Substitutions in a nanobody against a Bacteroidota sigma-70 domain protein

The target was a Bacteroidota protein containing an RNA polymerase sigma factor 70 region 4 type 2 domain, and the sequence used may represent only one domain. Its site was a mostly helical surface that mixed hydrophobic and charged side chains.

Target sequence: MTLQNVIEERALLKEFQSGDRIAFERIFRLYNTSLIFFATRLMASFEQVDPQEIVMDVFLKLHDKRTDFTTLSSIKAFLYISVKNSCLNAIEKEKVRLRRFDTYILDFDEAEQNVLSKIIQAEVLQELYAAIELLPEPYRIVMQKIIDGKSAKEISQELDIPVSTVNTQKSRAISLLKNNLSGAGIALLLLYF

The starting binder was a 126-residue nanobody: DVQLVESGGGLVQAGGSLRLSCAASGFTSTFSVMYWGRQAPGKGREWVSGIITGFGITAYASSVKGRFTISRDNAKNTLYLQMNNLKPEDTALYYCVKKEYTGGGSGGDYNTEKYWGQGTQVTVSS

Co-folded model of the target and the binder:
């Protein structure tokens, strides 16, 4: 991180904490796409709640607590944990509804929800992000853009490389990451990719 | 005393346009989420488009992005959904929702109240 980026981050955070509308929109644009990608992967086959609704709700909660945050890192952690919790709550509400409607469905996979809750913890997220930061180029930038929710086509256009090259670099990056992650880190990697 | 009243639905041919309105009354909060949802016959509810009031930030479901536009007139306290290039798949009861948030303490759960309109029917014929 450059000195200019540190100065720009501090200015953004000051305006955000004050309730400035432009600062809030900038933070929304920084994380909205990646949070929707994360929520979509977490909710996979569960279609009763749109991930965008969850993410918008979480941003309104962020605004309410805006003075608690002095770093972008703490905002990012809050957003991901809040999205995770909202997604898991939506899934649990649907499982309760189905149990009341059909007893046979009540035996549905509670163990999977418990595993997801343990995998998606702040410490495991930080482990994965740190491992991505240690990747050599070109793998680091490709994986950062994927975590930000960008498609292979968007990455291809932004980096001016073929889509086939993006996919090759993704595959090689995943292989490198598997060698350097805990079991929980590998599980989170596979959730993202 | 909070009320949401939708209007502007009707029958339209495929490729046509409609503008839905949601008149809101009784709200006092500065910031909230409002959205349009829809429910087709025999289907579950589908989130269509939302706006964070006070900031003007909008979002769209992929099925409607580029065709639908959400907007709000603060003076009239009215939410709009401009629907262009309508398809038979867009046939549904359209309803607006407003979420009111009350903040909790640090680390606590937030209290959320949802208010629903009765909906307005949109039917798109081929």
């Amino acid at each position: 991180m450059t000195l200019q980026n540190v100065i720009e981050e501090r200015a953004l955070l000051k305006e955000f904490q004050s309730g400035d509308r432009i600062a809030f929109e900038r933070i929304f644009r920084l994380y909205n796409t990646s949070l929707i990608f994360f929520a979509t992967r977490l909710m996979a086959s569960f279609e009763q709640v749109d991930p965008q609704e969850i993410v918008m709700d979480v941003f309104l909660k962020l605004h309410d607590k805006r003075t608690d945050f002095t770093t972008l890192s703490s905002i990012k952690a809050f957003l991901y944990i809040s999205v995770k919790n909202s997604c898991l709550n939506a899934i649990e509400k649907e499982k309760v509804r189905l149990r009341r409607f059909d007893t046979y469905i009540l035996d549905f996979d509670e163990a999977e929800q418990n595993v997801l809750s343990k995998i998606i913890q702040a410490e495991v997220l930080q482990e994965l992000y740190a491992a991505i930061e240690l990747l050599p180029e070109p793998y680091r930038i490709v994986m950062q853009k994927i975590i930000d929710g960008k498609s292979a086509k968007e990455i291809s256009q932004e980096l001016d490389i073929p889509v086939s090259t993006v996919n090759t670099q993704k595959s090689r990056a995943i292989s490198l990451l598997k060698n350097n992650l805990s079991g929980a880190g590998i599980a989170l990697l596979l959730l993202y990719f | 005393d909070v009320q949401l009243v939708e209007s502007g639905g009707g029958l339209v041919q495929a490729g046509g346009s409609l503008r839905l309105s949601c008149a809101a009354s009784g709200f006092t909060s500065t910031f909230s989420v409002m959205y349009w949802g829809r429910q087709a016959p025999g289907k579950g509810r589908e989130w269509v488009s939302g706006i964070i009031t006070g900031f003007g930030i909008t979002a769209y479901a992929s099925s409607v992005k580029g065709r639908f536009t959400i907007s709000r007139d603060n003076a009239k306290n009215t939410l709009y959904l401009q629907m262009n290039n309508l398809k038979p798949e867009d046939t549904a009861l359209y309803y607006c929702v407003k979420k009111e948030y009350t903040g909790g303490g640090s680390g606590g759960d937030y209290n959320t109240e949802k208010y629903w309109g009765q909906g307005t029917q949109v039917t798109v014929s081929s």

All structures and binding effects described here were computed, not observed. Numbering ran sequentially along each chain, without an antibody numbering scheme. Each variant was built from and compared with the best design so far, called the parent.

The first variant changed phenylalanine 31 to arginine in CDR1, and its complex was predicted to be tighter than the starting one. The phenylalanine had rested against target His63, whereas the arginine formed a salt bridge with target Asp64. A polar side chain probably suited this acidic neighbor better, although the whole pose also shifted, and binder Tyr110 gained a hydrogen bond to the same aspartate. This variant became the parent.

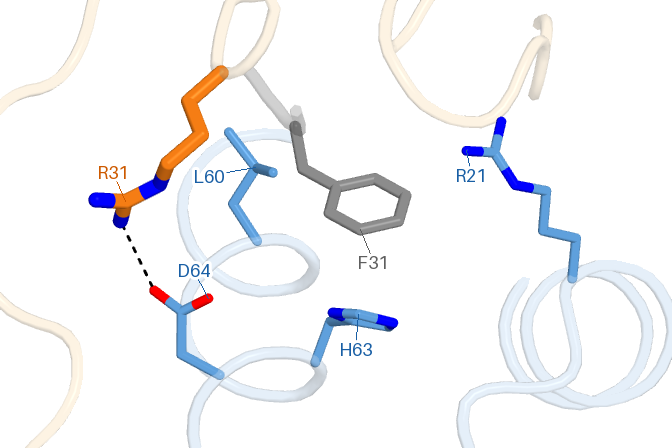
Phenylalanine 31 to arginine beside target Leu60, His63 and Asp64, with the old side chain gray, the new one orange and target residues blue. Throughout, dashed lines are the polar contacts of just the one model drawn; the text follows the consensus of the predictions, so the two can differ.

Introducing glycine 54 to proline and phenylalanine 55 to valine in CDR2, with glycine 103 to proline in CDR3, was predicted to improve binding. Binder Pro54 packed against target Leu60. The backbone hydrogen bond to target Arg21 passed from position 54 to Val55, which kept the phenylalanine's contacts with target Phe24 and His63. Position 103 had no stable contact before or after. Proline may have helped by stiffening a loop or adding nonpolar surface, but no substitution could be credited individually. All three were carried forward.

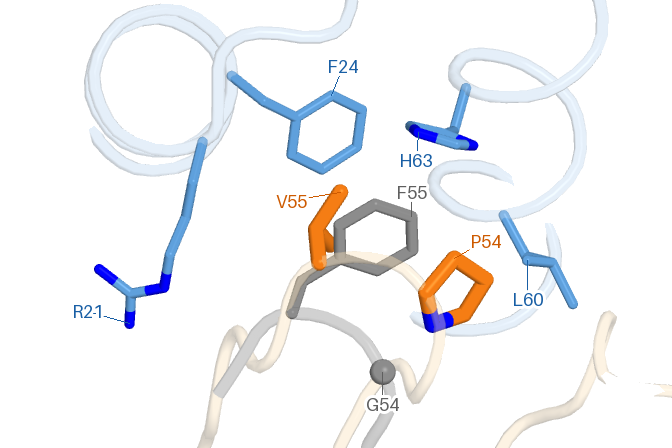
Glycine 54 to proline and phenylalanine 55 to valine, with target Arg21, Phe24, Leu60 and His63.

In the model, isoleucine 52 to phenylalanine in CDR2 with glycine 108 to serine in CDR3 left the binder far worse at binding. The isoleucine had lain against target Met56 and Leu60, and the ring also reached Phe24, Phe59 and His63. However, binder Val55, Ile57 and Ala59 lost packing, so the ring may have crowded its neighbors. Position 108 only grazed the target with either residue. The parent was kept.

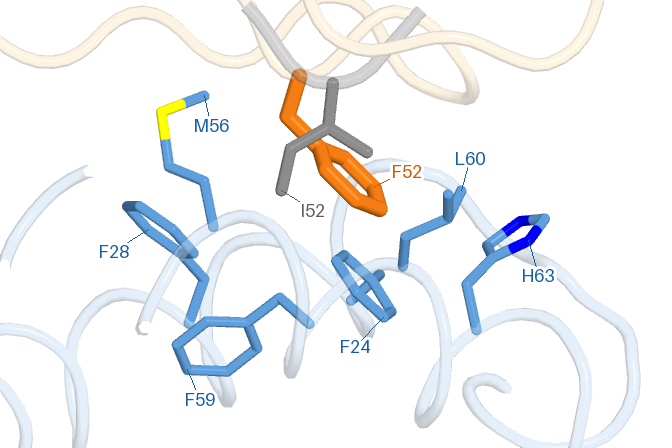
Isoleucine 52 to phenylalanine among target Phe24, Met56, Phe59, Leu60 and His63.

Modelling glycine 104 to threonine in CDR3 suggested essentially unchanged binding. Neither residue made lasting contact with the target, which probably explained the tolerance. A salt bridge between binder Asp109 and target Lys61 disappeared at no evident cost. The threonine was not adopted.

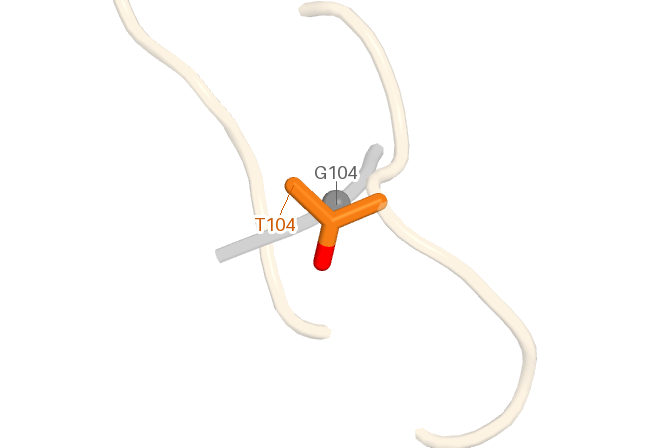
Glycine 104 to threonine, with no target residue close enough to be drawn.

Swapped into the parent, glycine 50 to lysine and isoleucine 57 to threonine, both in CDR2, severely impaired predicted binding. The glycine had just brushed target Met56, while the isoleucine had covered target Arg21, Phe24, Glu25 and Phe28. The variant could not be placed reliably, so its contacts were unknown. A long charged chain may not have fitted at position 50, and threonine offered less nonpolar surface to the aromatic rings. Both were discarded.

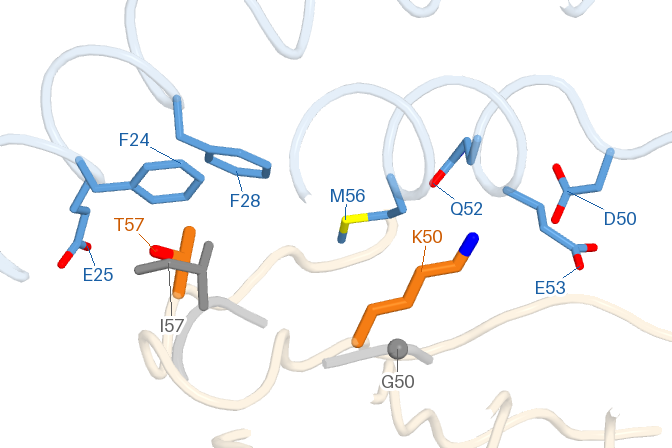
Glycine 50 to lysine and isoleucine 57 to threonine, with target Phe24, Glu25, Phe28 and Met56.

The complex bearing lysine 99 to proline in CDR3 was predicted to be about as tight as the parent's. The lysine had formed salt bridges with target Glu53 and Asp57, and the proline made no steady contact. Binder Arg31 gained a hydrogen bond to target His63, but other contacts were lost, so compensation was not a clear explanation. Exposed salt bridges often contribute little because water competes for the charges. The lysine stayed.

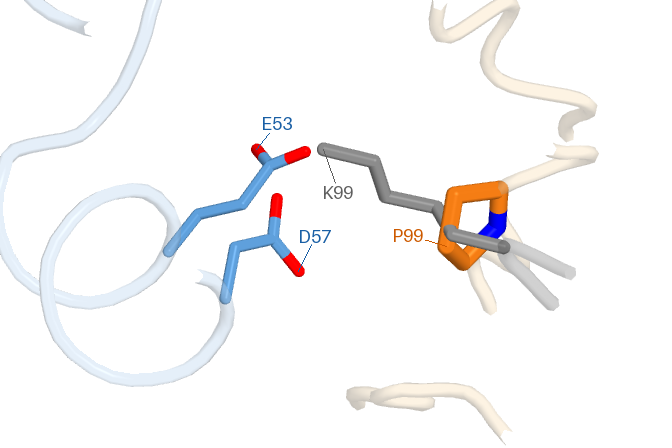
Lysine 99 to proline near target Glu53 and Asp57.

With arginine 31 to asparagine introduced, binding was expected to stay about the same. The salt bridge to target Asp64 became a hydrogen bond, suggesting that a neutral polar group could serve here as well as a positive charge. The parent remained in place.

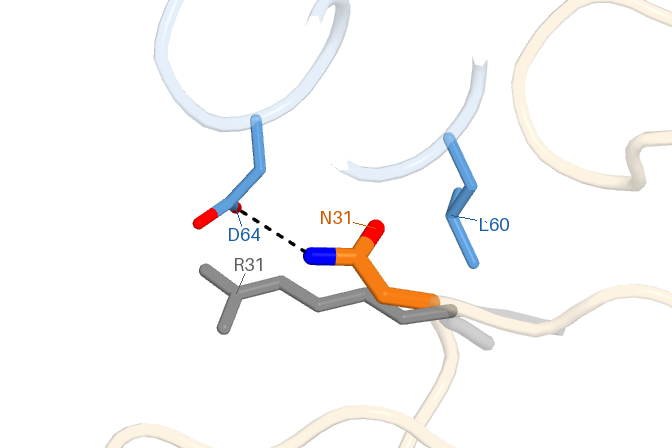
Arginine 31 to asparagine near target Leu60 and Asp64.

Tyrosine 101 to lysine in CDR3 appeared to leave the modelled binder no better or worse at binding. The tyrosine had hydrogen-bonded to target Asp57 and lain against that residue and Leu60. The lysine instead paired with target Asp64, so a charge interaction may have offset the lost ring packing. It was not retained.

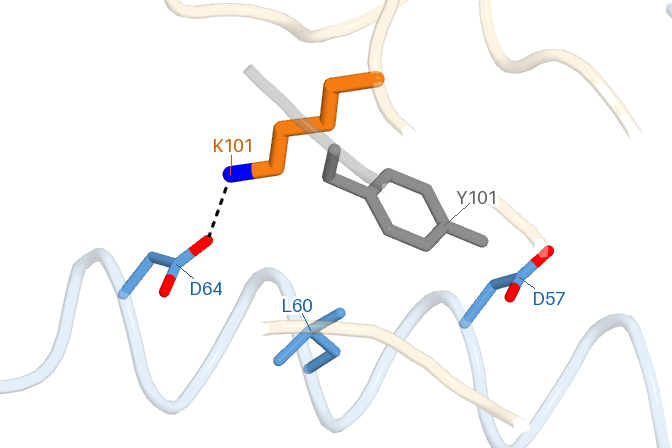
Tyrosine 101 to lysine, with target Asp57, Leu60 and Asp64.

Modelling glycine 50 to glutamine and glycine 56 to proline in CDR2, with aspartate 109 to asparagine in CDR3, suggested much poorer binding. No dependable pose emerged. In the parent, Gly56 had made a backbone hydrogen bond to target Arg21, and Asp109 had paired with target Lys61. Added bulk at position 50, a constrained backbone at 56 and the lost charge at 109 were all possible causes, and none was carried forward.

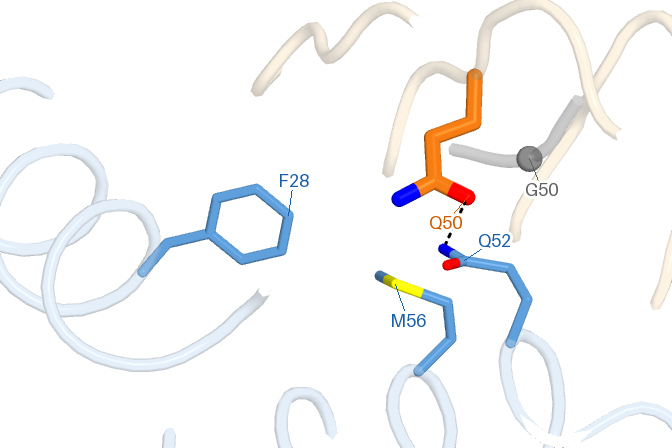
Glycine 50 to glutamine near target Phe28, Gln52 and Met56.

Placed in the parent, isoleucine 52 to phenylalanine and isoleucine 57 to glutamine impaired predicted binding. The ring reached target Phe24, Phe28 and Phe59 and kept Met56, but left Leu60, as did binder Val33 and Pro54. The glutamine lost target Arg21 and set a polar group against the aromatic patch. Either could have been responsible, although Phe52 had now twice gained contacts while its neighbors lost theirs. The parent was kept.

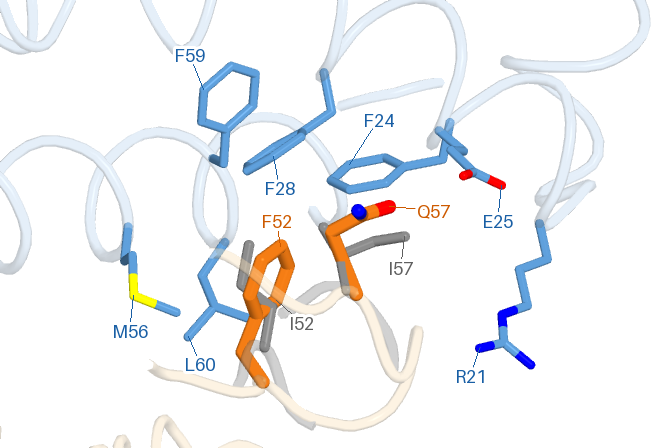
Isoleucine 52 to phenylalanine and isoleucine 57 to glutamine, with target Phe24, Glu25, Phe28, Met56, Phe59 and Leu60.

The complex bearing isoleucine 57 to leucine was likely no different in predicted strength from the parent's. Leucine still covered target Phe24, Glu25 and Phe28, while binder Val55 took over the packing against target Arg21. The patch apparently accepted either branching pattern in an aliphatic side chain. Isoleucine stayed in the parent.

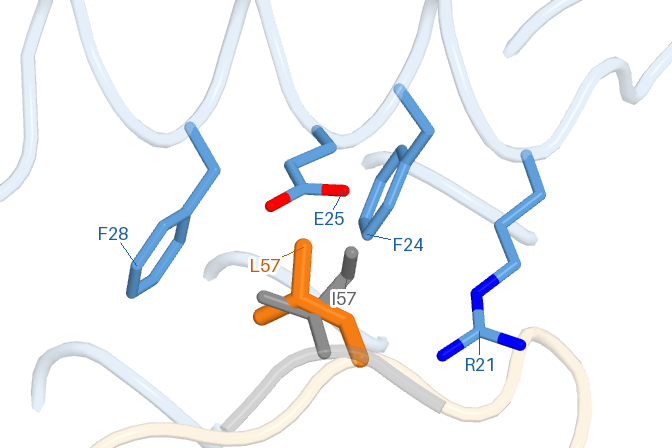
Isoleucine 57 to leucine beside target Arg21, Phe24, Glu25 and Phe28.

Introducing arginine 31 to lysine was expected to leave binding roughly unchanged. The lysine preserved the salt bridge to target Asp64 and also packed against it, so arginine's guanidinium group seemed to offer nothing unique. The substitution was not taken up.

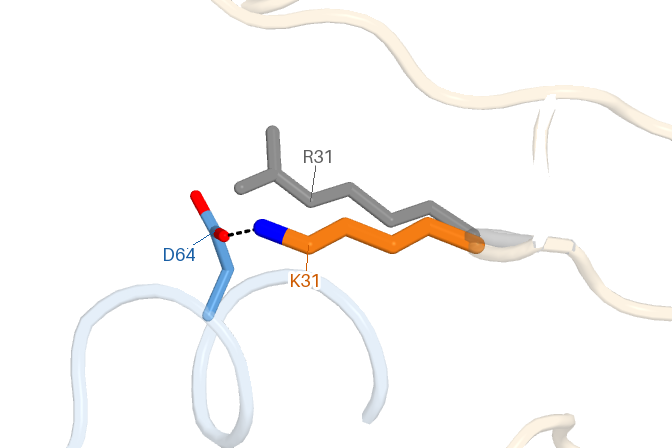
Arginine 31 to lysine beside target Asp64.

In the model, isoleucine 57 to valine with tyrosine 101 to phenylalanine left the binder better at binding. The valine gave up target Arg21 but held Phe24, Glu25 and Phe28. The phenylalanine lost the hydrogen bond to target Asp57, kept the packing on Asp57 and Leu60, and added Lys61. Binder Ile52 also reached target Phe24 and Phe59, and binder Arg31 reached target Leu60. Two slightly smaller side chains may have let the surfaces settle closer, though their effects were not separated. This variant became the parent.

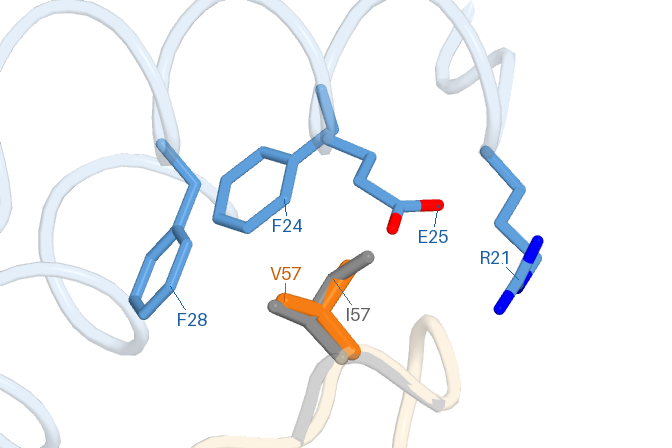
Isoleucine 57 to valine beside target Arg21, Phe24, Glu25 and Phe28.

Modelling glycine 50 to valine suggested much poorer binding. The valine packed on target Met56, which the glycine had scarcely reached, but framework Trp47 of the binder lost target Asp50 and Glu53, and binder Ile52 lost target Phe24. This single substitution implied that there was little room for a side chain here, consistent with the lysine and glutamine variants. Glycine was kept.

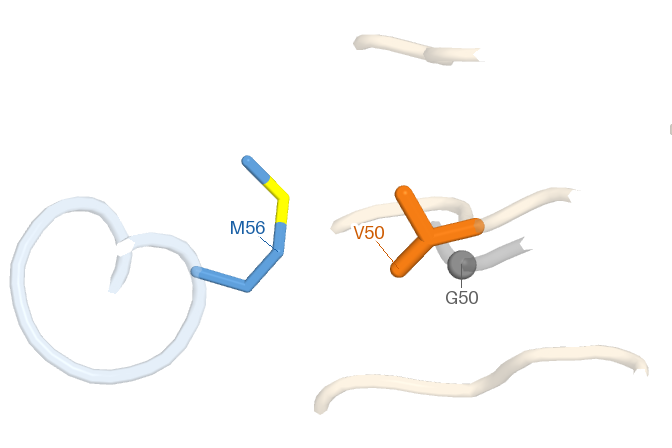
Glycine 50 to valine beside target Met56.

Swapped into the updated parent, arginine 31 to asparagine did not appreciably alter predicted binding. This time the asparagine kept only the packing on target Leu60 and made no bond to Asp64. A direct link to that aspartate therefore seemed dispensable, and the earlier gain may have owed more to removing phenylalanine or to the shifted pose. Arginine remained.

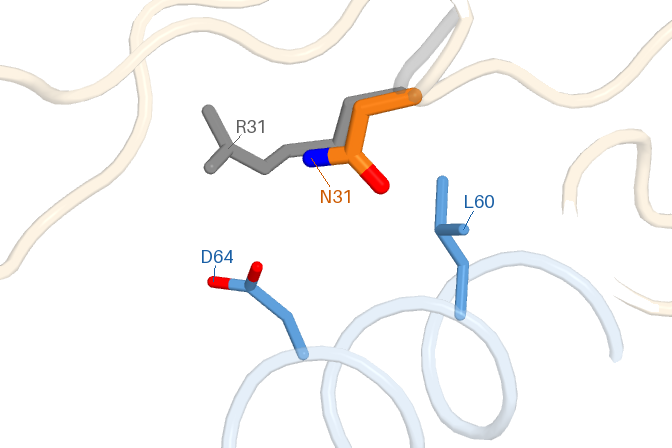
Arginine 31 to asparagine, with target Leu60 and Asp64.

The complex bearing both arginine 31 to asparagine and valine 57 to proline was predicted to be looser than the parent's. The asparagine only skimmed target Leu60 and Asp64, and the proline kept target Phe24 and Phe28 but lost Glu25. Binder Pro54 came away from target Leu60 and His63, and binder Val55 lost its backbone hydrogen bond to target Arg21. Because the asparagine alone had been neutral, the proline was the likelier cause, perhaps by distorting CDR2. The pair was dropped.

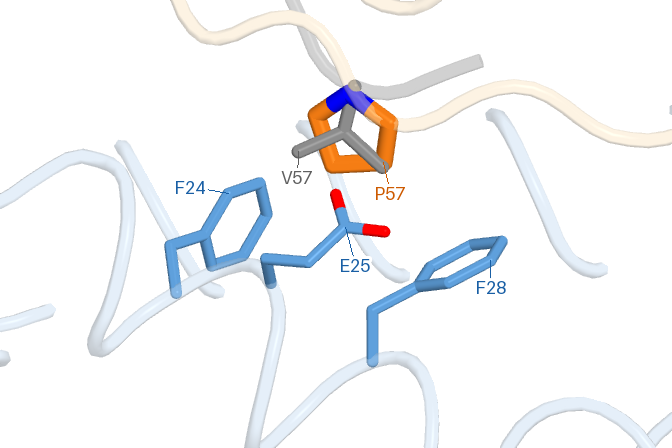
Valine 57 to proline beside target Phe24, Glu25 and Phe28.

Introducing isoleucine 52 to valine and alanine 59 to serine in CDR2 was predicted to weaken binding. The shorter valine retained target Met56 and Leu60 but no longer reached Phe24, Phe28 or Phe59. The serine kept target Met56 and traded packing on Phe28 for a hydrogen bond to Gln52. That bond apparently did not repay the hydrophobic contact lost across the two positions, and the parent was kept.

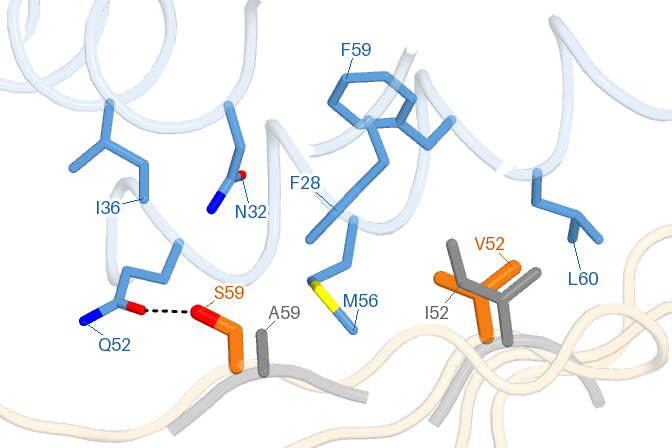
Isoleucine 52 to valine and alanine 59 to serine, with target Phe24, Phe28, Gln52, Met56, Phe59 and Leu60.

The best design overall carried Arg31, Pro54, Val55, Val57, Phe101 and Pro103. It was predicted to bind far better than the starting nanobody, with a confidently modelled interface.

Final sequence: DVQLVESGGGLVQAGGSLRLSCAASGFTSTRSVMYWGRQAPGKGREWVSGIITPVGVTAYASSVKGRFTISRDNAKNTLYLQMNNLKPEDTALYYCVKKEFTPGGSGGDYNTEKYWGQGTQVTVSS

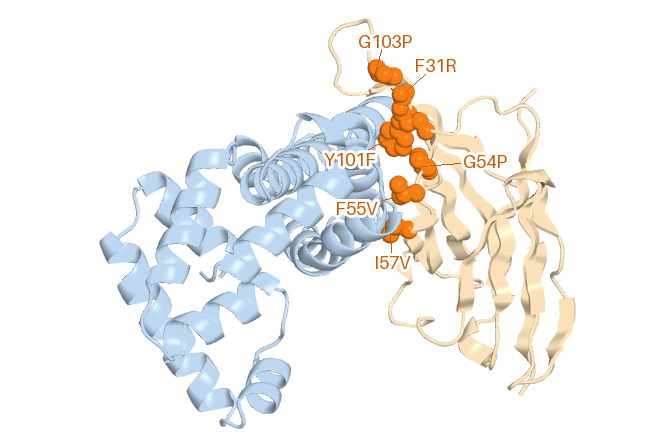
The final complex, with the target pale blue, the binder pale orange and side chains that differ from the start as orange spheres.

The predictions favored a compact, nonpolar CDR2 against the target's hydrophobic patch of Phe24, Phe28, Met56, Phe59 and Leu60. On the binder, this meant glycine at 50, isoleucine at 52, an aliphatic residue at 57 and alanine at 59, with Pro54 and Val55 covering the edge near target His63. Binder Val33, Tyr35 and Trp47 supplied further contacts but were never varied.

The charged rim was more permissive. Arginine, lysine and asparagine all served at binder position 31, position 101 accepted an aromatic ring or lysine, and the salt bridges from positions 31, 99 and 109 could each be lost at little predicted cost. The predictions argued most clearly against adding a side chain at binder position 50. They also disfavored larger or smaller residues at 52, proline or polar residues at 57, and serine at 59, although these were tested only in combinations.